# Shaping a minibinder against 2-phospho-L-lactate guanylyltransferase

The starting design was a 66-residue helical minibinder that laid its first two helices and their connecting loop against an arginine-rich surface of 2-phospho-L-lactate guanylyltransferase from Arhodomonas aquaeolei. Every structure and outcome here came from prediction, and none from measurement.

Target sequence: MSRHLLIFAKPPLRGRVKTRLARRIGDRAALAAYRGLLRDTVVRLAGAGGARLTVVGAGAPHPALRRLAERHGGDFRTQGPGDLGARMERALRRVLAGGGLPVIVGADCAGVTRAHVTGAFAALEAGAGVVLAPAEDGGYALVGASRPVPEAFVRMPWGDPRLMPRTRRRLAAAGVPLTELAPAWDVDDWRDLHRWRRERGRRPLGGRPRHGYP

Starting binder: DDELDEEIEDALTLLRAAWRLYRSSEDDDGMSASERREYFDAWVRWVYNSFDPDQAEQILAAFASS

Computed backbone of the complex, before any changes:
């Protein structure tokens, strides 16, 4: 089965992203941070596990998300209507219906590595029905599925620390094999942004020293 | 290069935000003044490590003029 990595992203709009962080550092800085996290995630994870890349944008199509996906050899789609669970379930189901194997990662999940992505696909290929990387805040940063699993997504407490415990219980009750990867983290506040700066080392030299400089 | 120009402006914005937090003594968000200074210094080092020297100087010069 072909491997498909889906990066879920909000359009980079001032006042619409990283609102908790924005309360601390302002809307402009929060937007700047989100753009950096988004680019970092796409650049780092493009090609991970040999997967095809798709950036899946919330709301209306946004040119910045489309351009970012295309610059890194990926496709662009929108998440469509409904709550986060409906959007994720639909995206996973579309790839499965096409005969592919889907994994979703959030654009602000700076702690998700290429090893997480490769391990997620390997777990699904080894018989897992669902693979998750738990987030440190009680949610998860990565979810993949080898079959449709609506029970993991319906009526869930998105953004609540009970998300992972609830997900585990529903999958167990449904008899769906679950593999959990090492925990990952995402950027929500000022301390997380400091951690991202530390973990992110260096951006690739996107500005070739020479392009445009005499 | 519109993408590179945006990255330069974002770096400047983040550096300014780190400076404001270092200079602010009002909020206790679990960071000491020493940790806030280290955070600002780390962003300065990040600029030098992440951009070509002329771009890093551009960012820091713009920051210093504010």
């Amino acid at each position: 089965m072909s491997r498909h990595l889906l990066i879920f992203a909000k359009p980079p709009l001032r006042g619409r992203v990283k609102t908790r962080l924005a309360r601390r550092i302002g809307d402009r800085a929060a937007l700047a941070a989100y753009r950096g996290l988004l680019r970092d995630t796409v650049v780092r994870l493009a090609g991970a596990g040999g997967a095809r890349l798709t950036v899946v944008g919330a709301g209306a199509p946004h040119p910045a998300l489309r351009r970012l996906a295309e610059r890194h050899g990926g496709d662009f789609r929108t998440q469509g209507p409904g709550d986060l669970g409906a959007r994720m379930e639909r995206a996973l189901r579309r790839v499965l219906a096409g005969g592919g194997l889907p994994v979703i990662v959030g654009a602000d999940c700076a702690g998700v590595t290429r090893a997480h992505v490769t391990g997620a696909f390997a777990a699904l290929e080894a018989g897992a029905g669902v693979v998750l990387a738990p987030a440190e805040d009680g949610g998860y940063a990565l979810v993949g599925a080898s079959r449709p699993v609506p029970e993991a997504f319906v009526r869930m407490p998105w953004g609540d620390p009970r998300l992972m415990p609830r997900t585990r219980r529903r999958l167990a009750a449904a008899g769906v094999p679950l593999t959990e990867l090492a925990p990952a983290w995402d950027v929500d506040d000022w301390r997380d942004l400091h951690r991202w700066r530390r973990e992110r080392g260096r951006r690739p030299l996107g500005g070739r020293p020479r392009h445009g400089y005499p | 290069d519109d993408e590179l120009d945006e990255e330069i402006e974002d770096a400047l914005t983040l550096l300014r935000a780190a400076w404001r937090l270092y200079r602010s003594s009002e909020d206790d968000d679990g960071m000491s003044a020493s940790e806030r200074r280290e955070y600002f210094d780390a962003w300065v080092r990040w600029v030098y490590n992440s951009f070509d020297p002329d771009q890093a100087e551009q960012i820091l010069a713009a920051f210093a003029s504010s």

On binder helix 1, E3, E6, E7 and D10 formed salt bridges with target arginines, while T13 and L14 covered a small patch of target alanines. Binder helix 2 rested Y39, A42, W43 and W46 along the target helix running from W190 to R197.

Each round mutated the binder and compared the result with the baseline, the best design up to that point. Mutations were carried forward only where stated.

## Helix 1 and its neighbors

Round 1 combined L21I with R36E. Binder L21 had packed on target R24 and W190, while binder R36 lay near the like charge of target R24. The calculation disfavored the pair. No reliable pose emerged, so the contacts could not explain why removing an apparent repulsion had not helped.

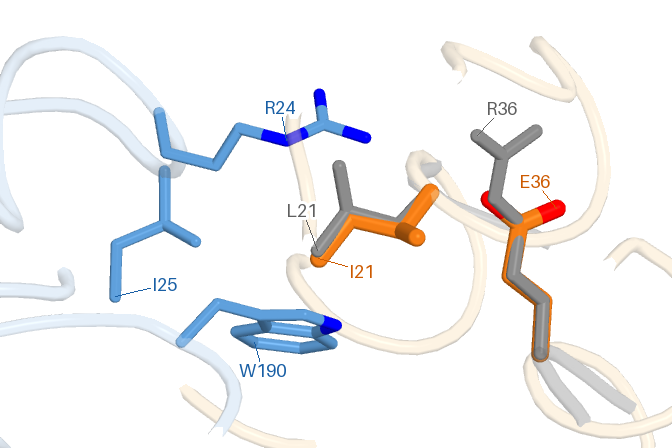
L21I and R36E near target R24, I25 and W190, overlaid on the earlier pose, with old side chains gray, new ones orange and target residues blue. Only one of the repeated predictions is pictured each time, with dashes for its possible hydrogen bonds; the discussion ignores those that don't recur across predictions.

Round 2 paired L14A with L21K, replacing the leucine on target A32 and A33 and the one on target R24 and W190. This variant was disfavored and could not be placed with confidence. Alanine may have left a gap, and lysine may have been repelled by target R24, but the effects were not separated.

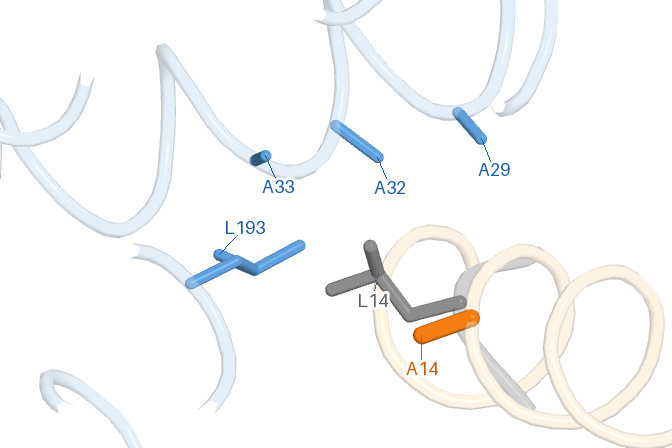
L14A with target A29, A32, A33 and L193, overlaid on the earlier pose.

Round 3 introduced D10I and Q55I. Binder D10 had touched target A32 and formed a salt bridge with target R35; Q55, on helix 3, had no stable contact. The calculation disfavored the change, leaving the pose uncertain. Isoleucine cannot pair with an arginine's charge, making D10I the likelier cause, though an unproven one.

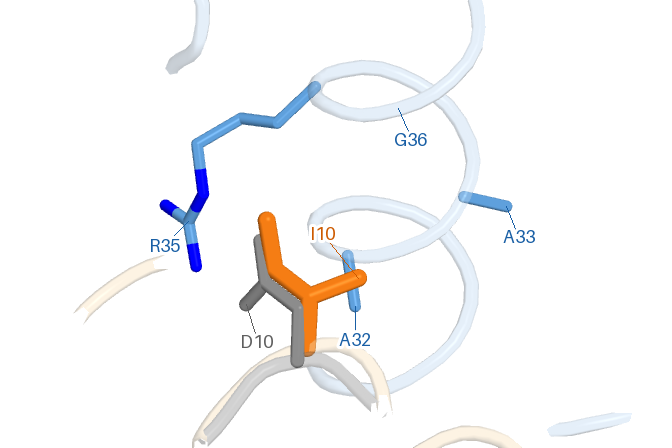
D10I with target A32, A33, R35 and G36, overlaid on the earlier pose.

Round 4 tested L21I alone, again changing the leucine against target R24 and W190. The calculation was essentially indifferent. Isoleucine kept the contact with target R24 but not W190, and binder E3 gained packing on target R71. This tolerance suggested that the result of round 1 arose from R36E or from the combination.

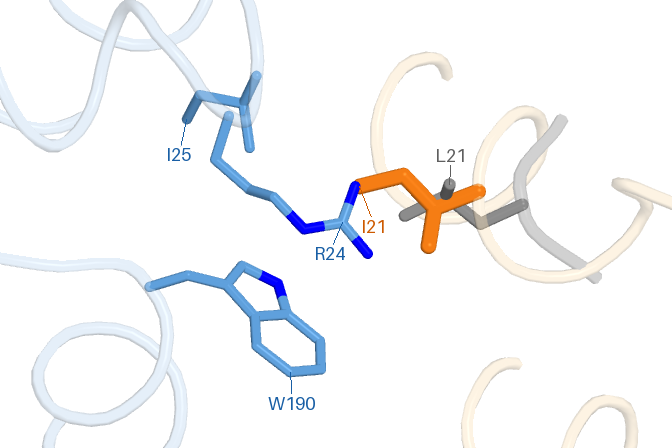
L21I near target R24, I25 and W190, with the old binder overlaid on the new pose.

## The two contact helices

Round 5 made Y39H on helix 2, where tyrosine had packed against target W190 and H194. The calculation strongly favored it, and it became the baseline. Histidine still packed on target H194 and now hydrogen-bonded to it too. The smaller ring, whose nitrogens can donate or accept hydrogen bonds, probably matched this partly polar site better.

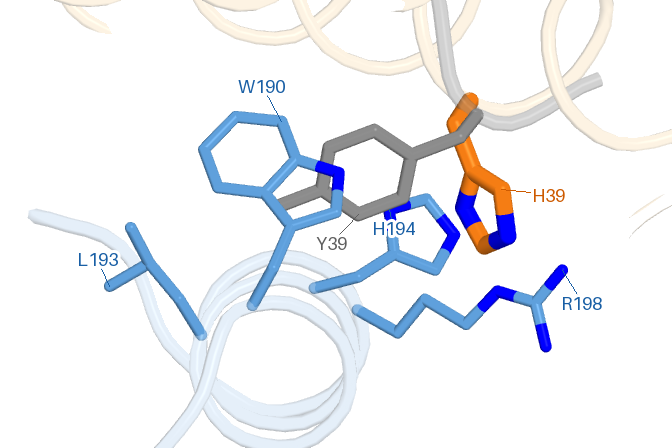
Y39H among target W190, L193, H194 and R198.

Round 6 brought together E3Q and L21E. Binder E3 had packed on target R71 and formed a salt bridge with it, while L21 lay on target R24 and W190. The pair was disfavored. Q3 hydrogen-bonded to target R71 and packed on it and target R39; E21 kept the leucine's contacts and added a salt bridge to target R24. That bridge may not have repaid the one lost at position 3, or the cost of placing a charge beside tryptophan.

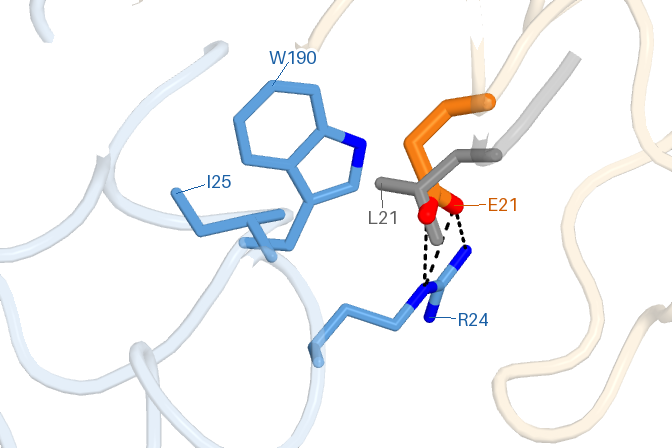
L21E beside target R24, I25 and W190.

In round 7, T13I replaced a threonine resting on target R28, A29 and A32. Favored by the calculation, it joined the baseline. Isoleucine touched the same residues, while binder E9 gained a salt bridge to target R28 and binder W46 reached target W196. A fully nonpolar side chain plausibly suited the alanine methyl groups and the arginine's hydrocarbon stem better than a hydroxyl did.

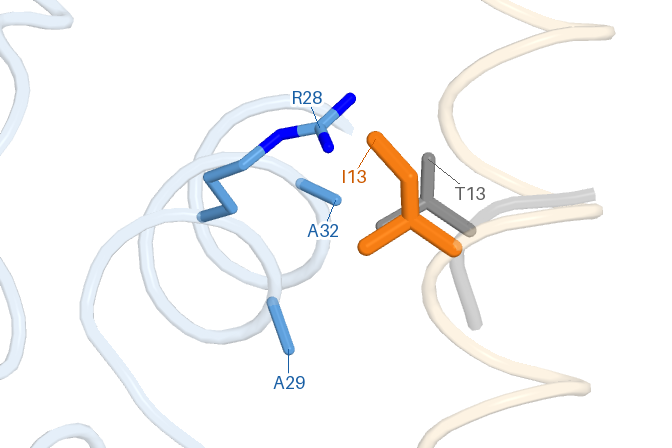
T13I against target R28, A29 and A32.

## Around the rim

Round 8 tried Y48R. The tyrosine had packed on P209 and Y213 in the target's tail and hydrogen-bonded to the backbone of target H211. The calculation showed no real preference. Arginine found no lasting partner, the pose shifted, and binder W43 and V44 lost contact with target W190 and Y213, respectively. The tail contacts therefore appeared dispensable.

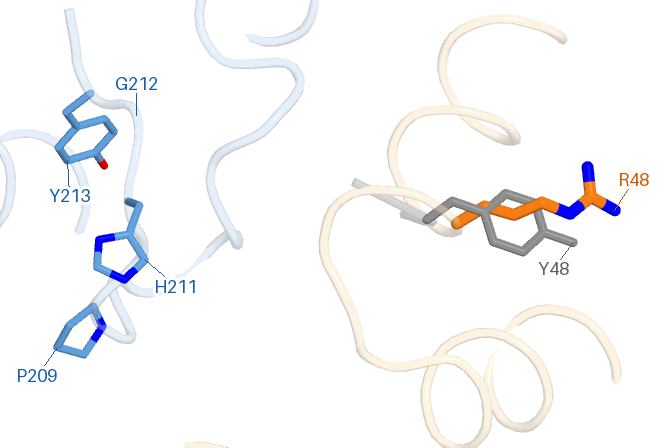
Y48R near target P209, H211, G212 and Y213.

Round 9 placed M31R in the binder's loop, where methionine had only grazed target H194. It was neither favored nor disfavored. Arginine merely brushed target R191, and binder D29 lost a backbone hydrogen bond to that residue. Neither side chain seemed engaged enough to matter much.

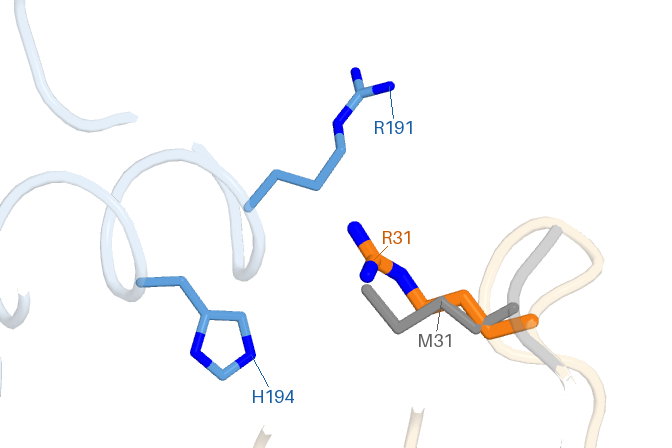
M31R near target R191 and H194.

Round 10 combined E3K with F51M. Binder E3 had been paired with target R71, whereas F51 had no persistent contact in this baseline. The calculation disfavored the variant. M51 also made no steady contact, and K3 sat near the positive charges of target R67 and R71. Binder I13, W43 and W46 each lost some packing, although R37 and N49 gained contacts. Charge repulsion was a plausible cause, but it was not isolated.

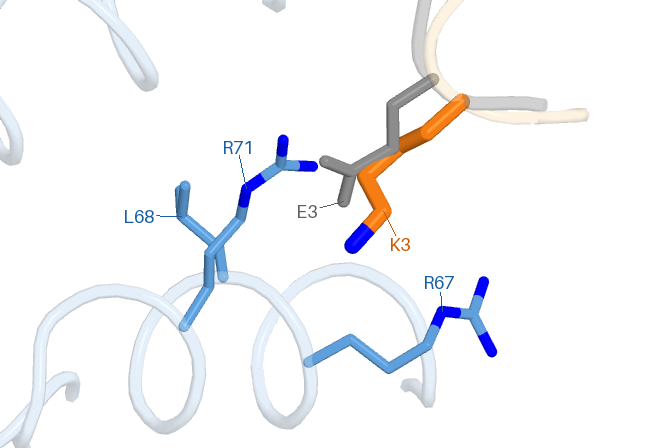
E3K near target R67, L68 and R71.

Round 11 made E57R on helix 3, replacing a glutamate that touched target H211. The outcome was about level with the baseline. Arginine made no stable contact, and in the shifted pose binder V44, W46 and Y48 lost packing on target Y213, W196 and P209, respectively. Again the target's tail seemed to contribute little.

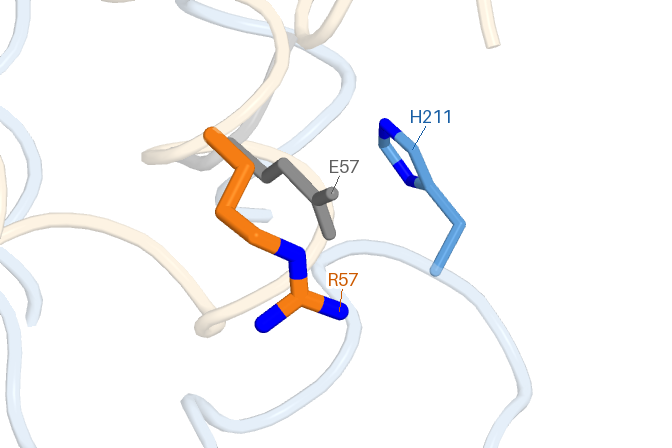
E57R near target H211.

## Packing and charge across the interface

Round 12 joined E6Q to A42L. Binder E6 had formed salt bridges with target R35 and R39, and A42 had touched target R197. The calculation favored the pair, and both were kept. Q6 retained only packing on target R35, while L42 spanned target R197 and R198. As the pose shifted, binder E3 and E35 gained salt bridges to target R67 and R191, respectively, while D10 lost one to target R39 and I13 left target A32. Leucine may have covered the arginine stems better, but neither mutation could be credited alone.

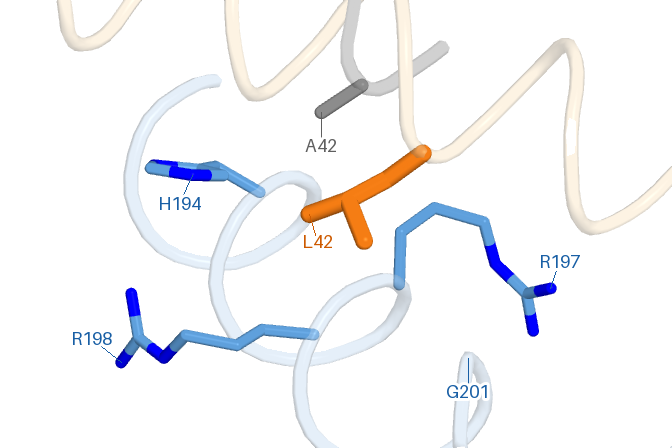
A42L with target H194, R197, R198 and G201.

Round 13 coupled L21I with E57I. Binder L21 still lay on target R24 and W190, and E57 by then had no steady partner. This combination was favored and became the baseline. I21 kept both contacts, and I57 made no lasting ones. Elsewhere, binder E7 bridged to target R203, I13 regained target A32, and L14 reached target A29. The binder may have seated more snugly, but the local contacts did not reveal which mutation was responsible.

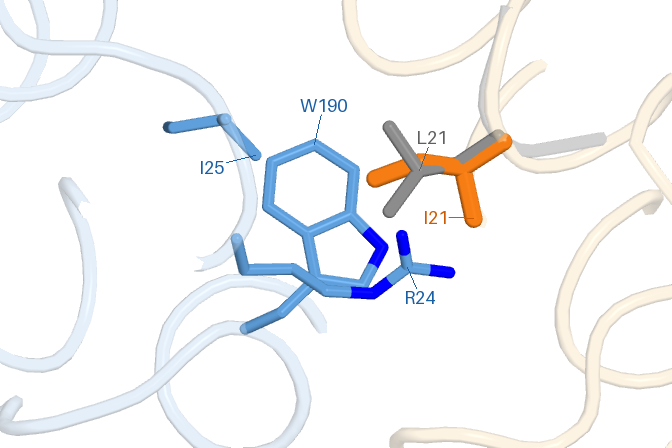
L21I against target R24, I25 and W190.

Round 14 applied L14T to the leucine covering target A29, A32 and A33. The calculation disfavored it. Threonine scarcely reached target A32 and A33, and binder N49 lost its hydrogen bond to the backbone of target G201. Consistent with round 2, this patch seemed to need a larger nonpolar side chain.

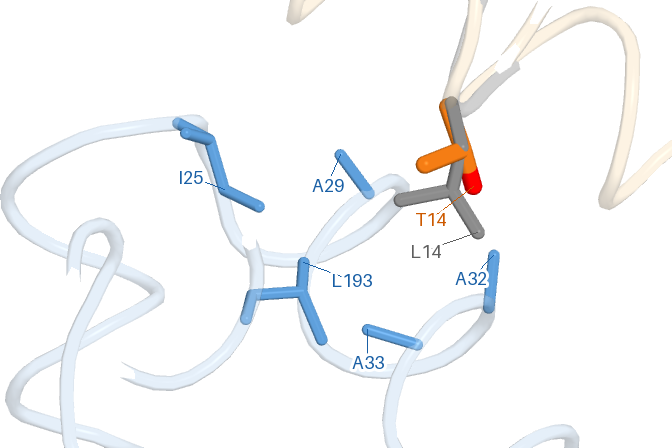
L14T with target I25, A29, A32, A33 and L193.

Round 15 paired E3F with D28P. Binder E3 had formed salt bridges with target R67 and R71, and D28 with target R24. The variant was disfavored. F3 packed instead on target R35, A64 and L68, while P28 hardly touched target R24. Binder Q6 gained a hydrogen bond, but E7, W46 and N49 lost contacts around target G201 and R203. The new packing apparently could not replace the charge pairs, and proline may also have constrained the loop.

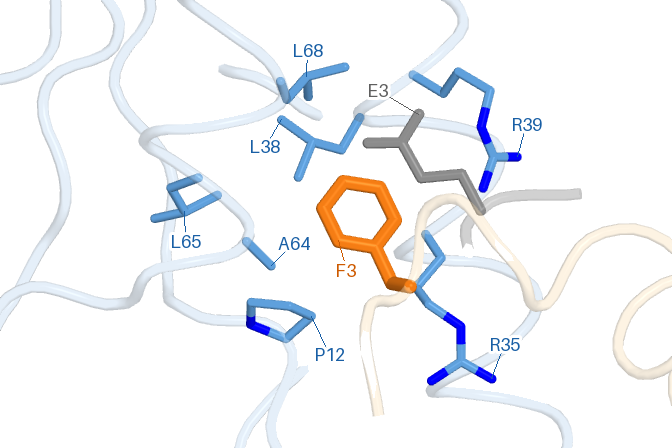
E3F near target R35, R39, A64 and L68, with the old binder overlaid on the new pose.

Round 16 combined E3K and E38K. Binder E3 had bridged target R67 and R71, while E38 had hydrogen-bonded to target H194 and paired with target R198. The calculation disfavored the double reversal. K3 kept only packing on target R71, and K38 had no stable partner. The pose shifted, bringing binder Y22 against target W190 and H194 while E7, L14 and D29 lost contacts. Lysines probably suited these arginine-rich sites poorly, though their separate costs were unknown.

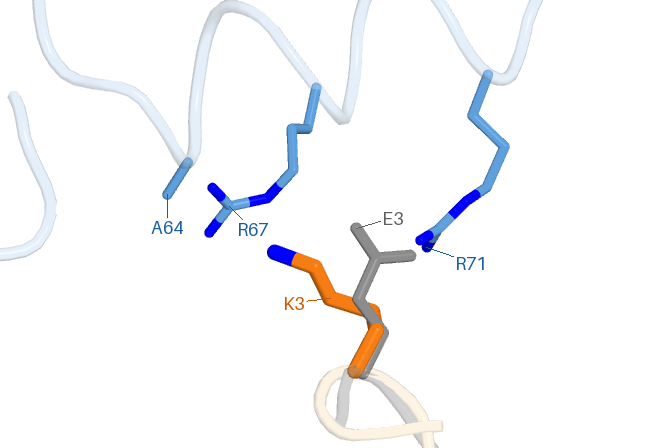
E3K near target A64, R67 and R71.

## What the target wants from a binder

The best design came from round 13 and carried E6Q, T13I, L21I, Y39H, A42L and E57I. The calculation favored it strongly over the start and modelled its interface with confidence.

Final binder: DDELDQEIEDALILLRAAWRIYRSSEDDDGMSASERREHFDLWVRWVYNSFDPDQAIQILAAFASS

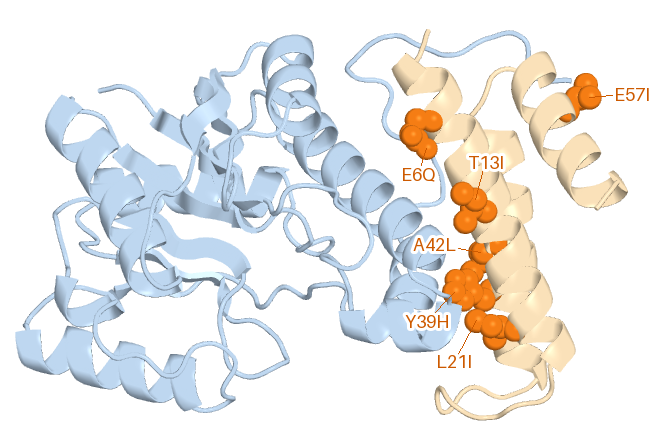
The final complex, with the target pale blue, the binder pale orange and side chains that differ from the start as orange spheres.

The predictions favored a nonpolar center: isoleucine at binder position 13 and leucine at 14 over the target's alanine patch, with leucine or isoleucine at 21 beside target R24 and W190. On helix 2 they favored histidine at 39, hydrogen-bonding to target H194, the clearest single gain. Binder L42, W43 and W46 packed around target R197, although the leucine was tested only in a pair and the tryptophans were never varied.

Around that center, the preferred designs kept acids facing target arginines, including binder E3, E7, D10, D28 and E38. Every variant that replaced E3 was disfavored, though each carried a second mutation. Not every salt bridge was needed, since glutamine served at position 6, and contacts with the target's tail appeared optional. The predictions argued against shrinking L14 and, less directly, against charging position 21, introducing R36E or putting lysine opposite the target's arginines.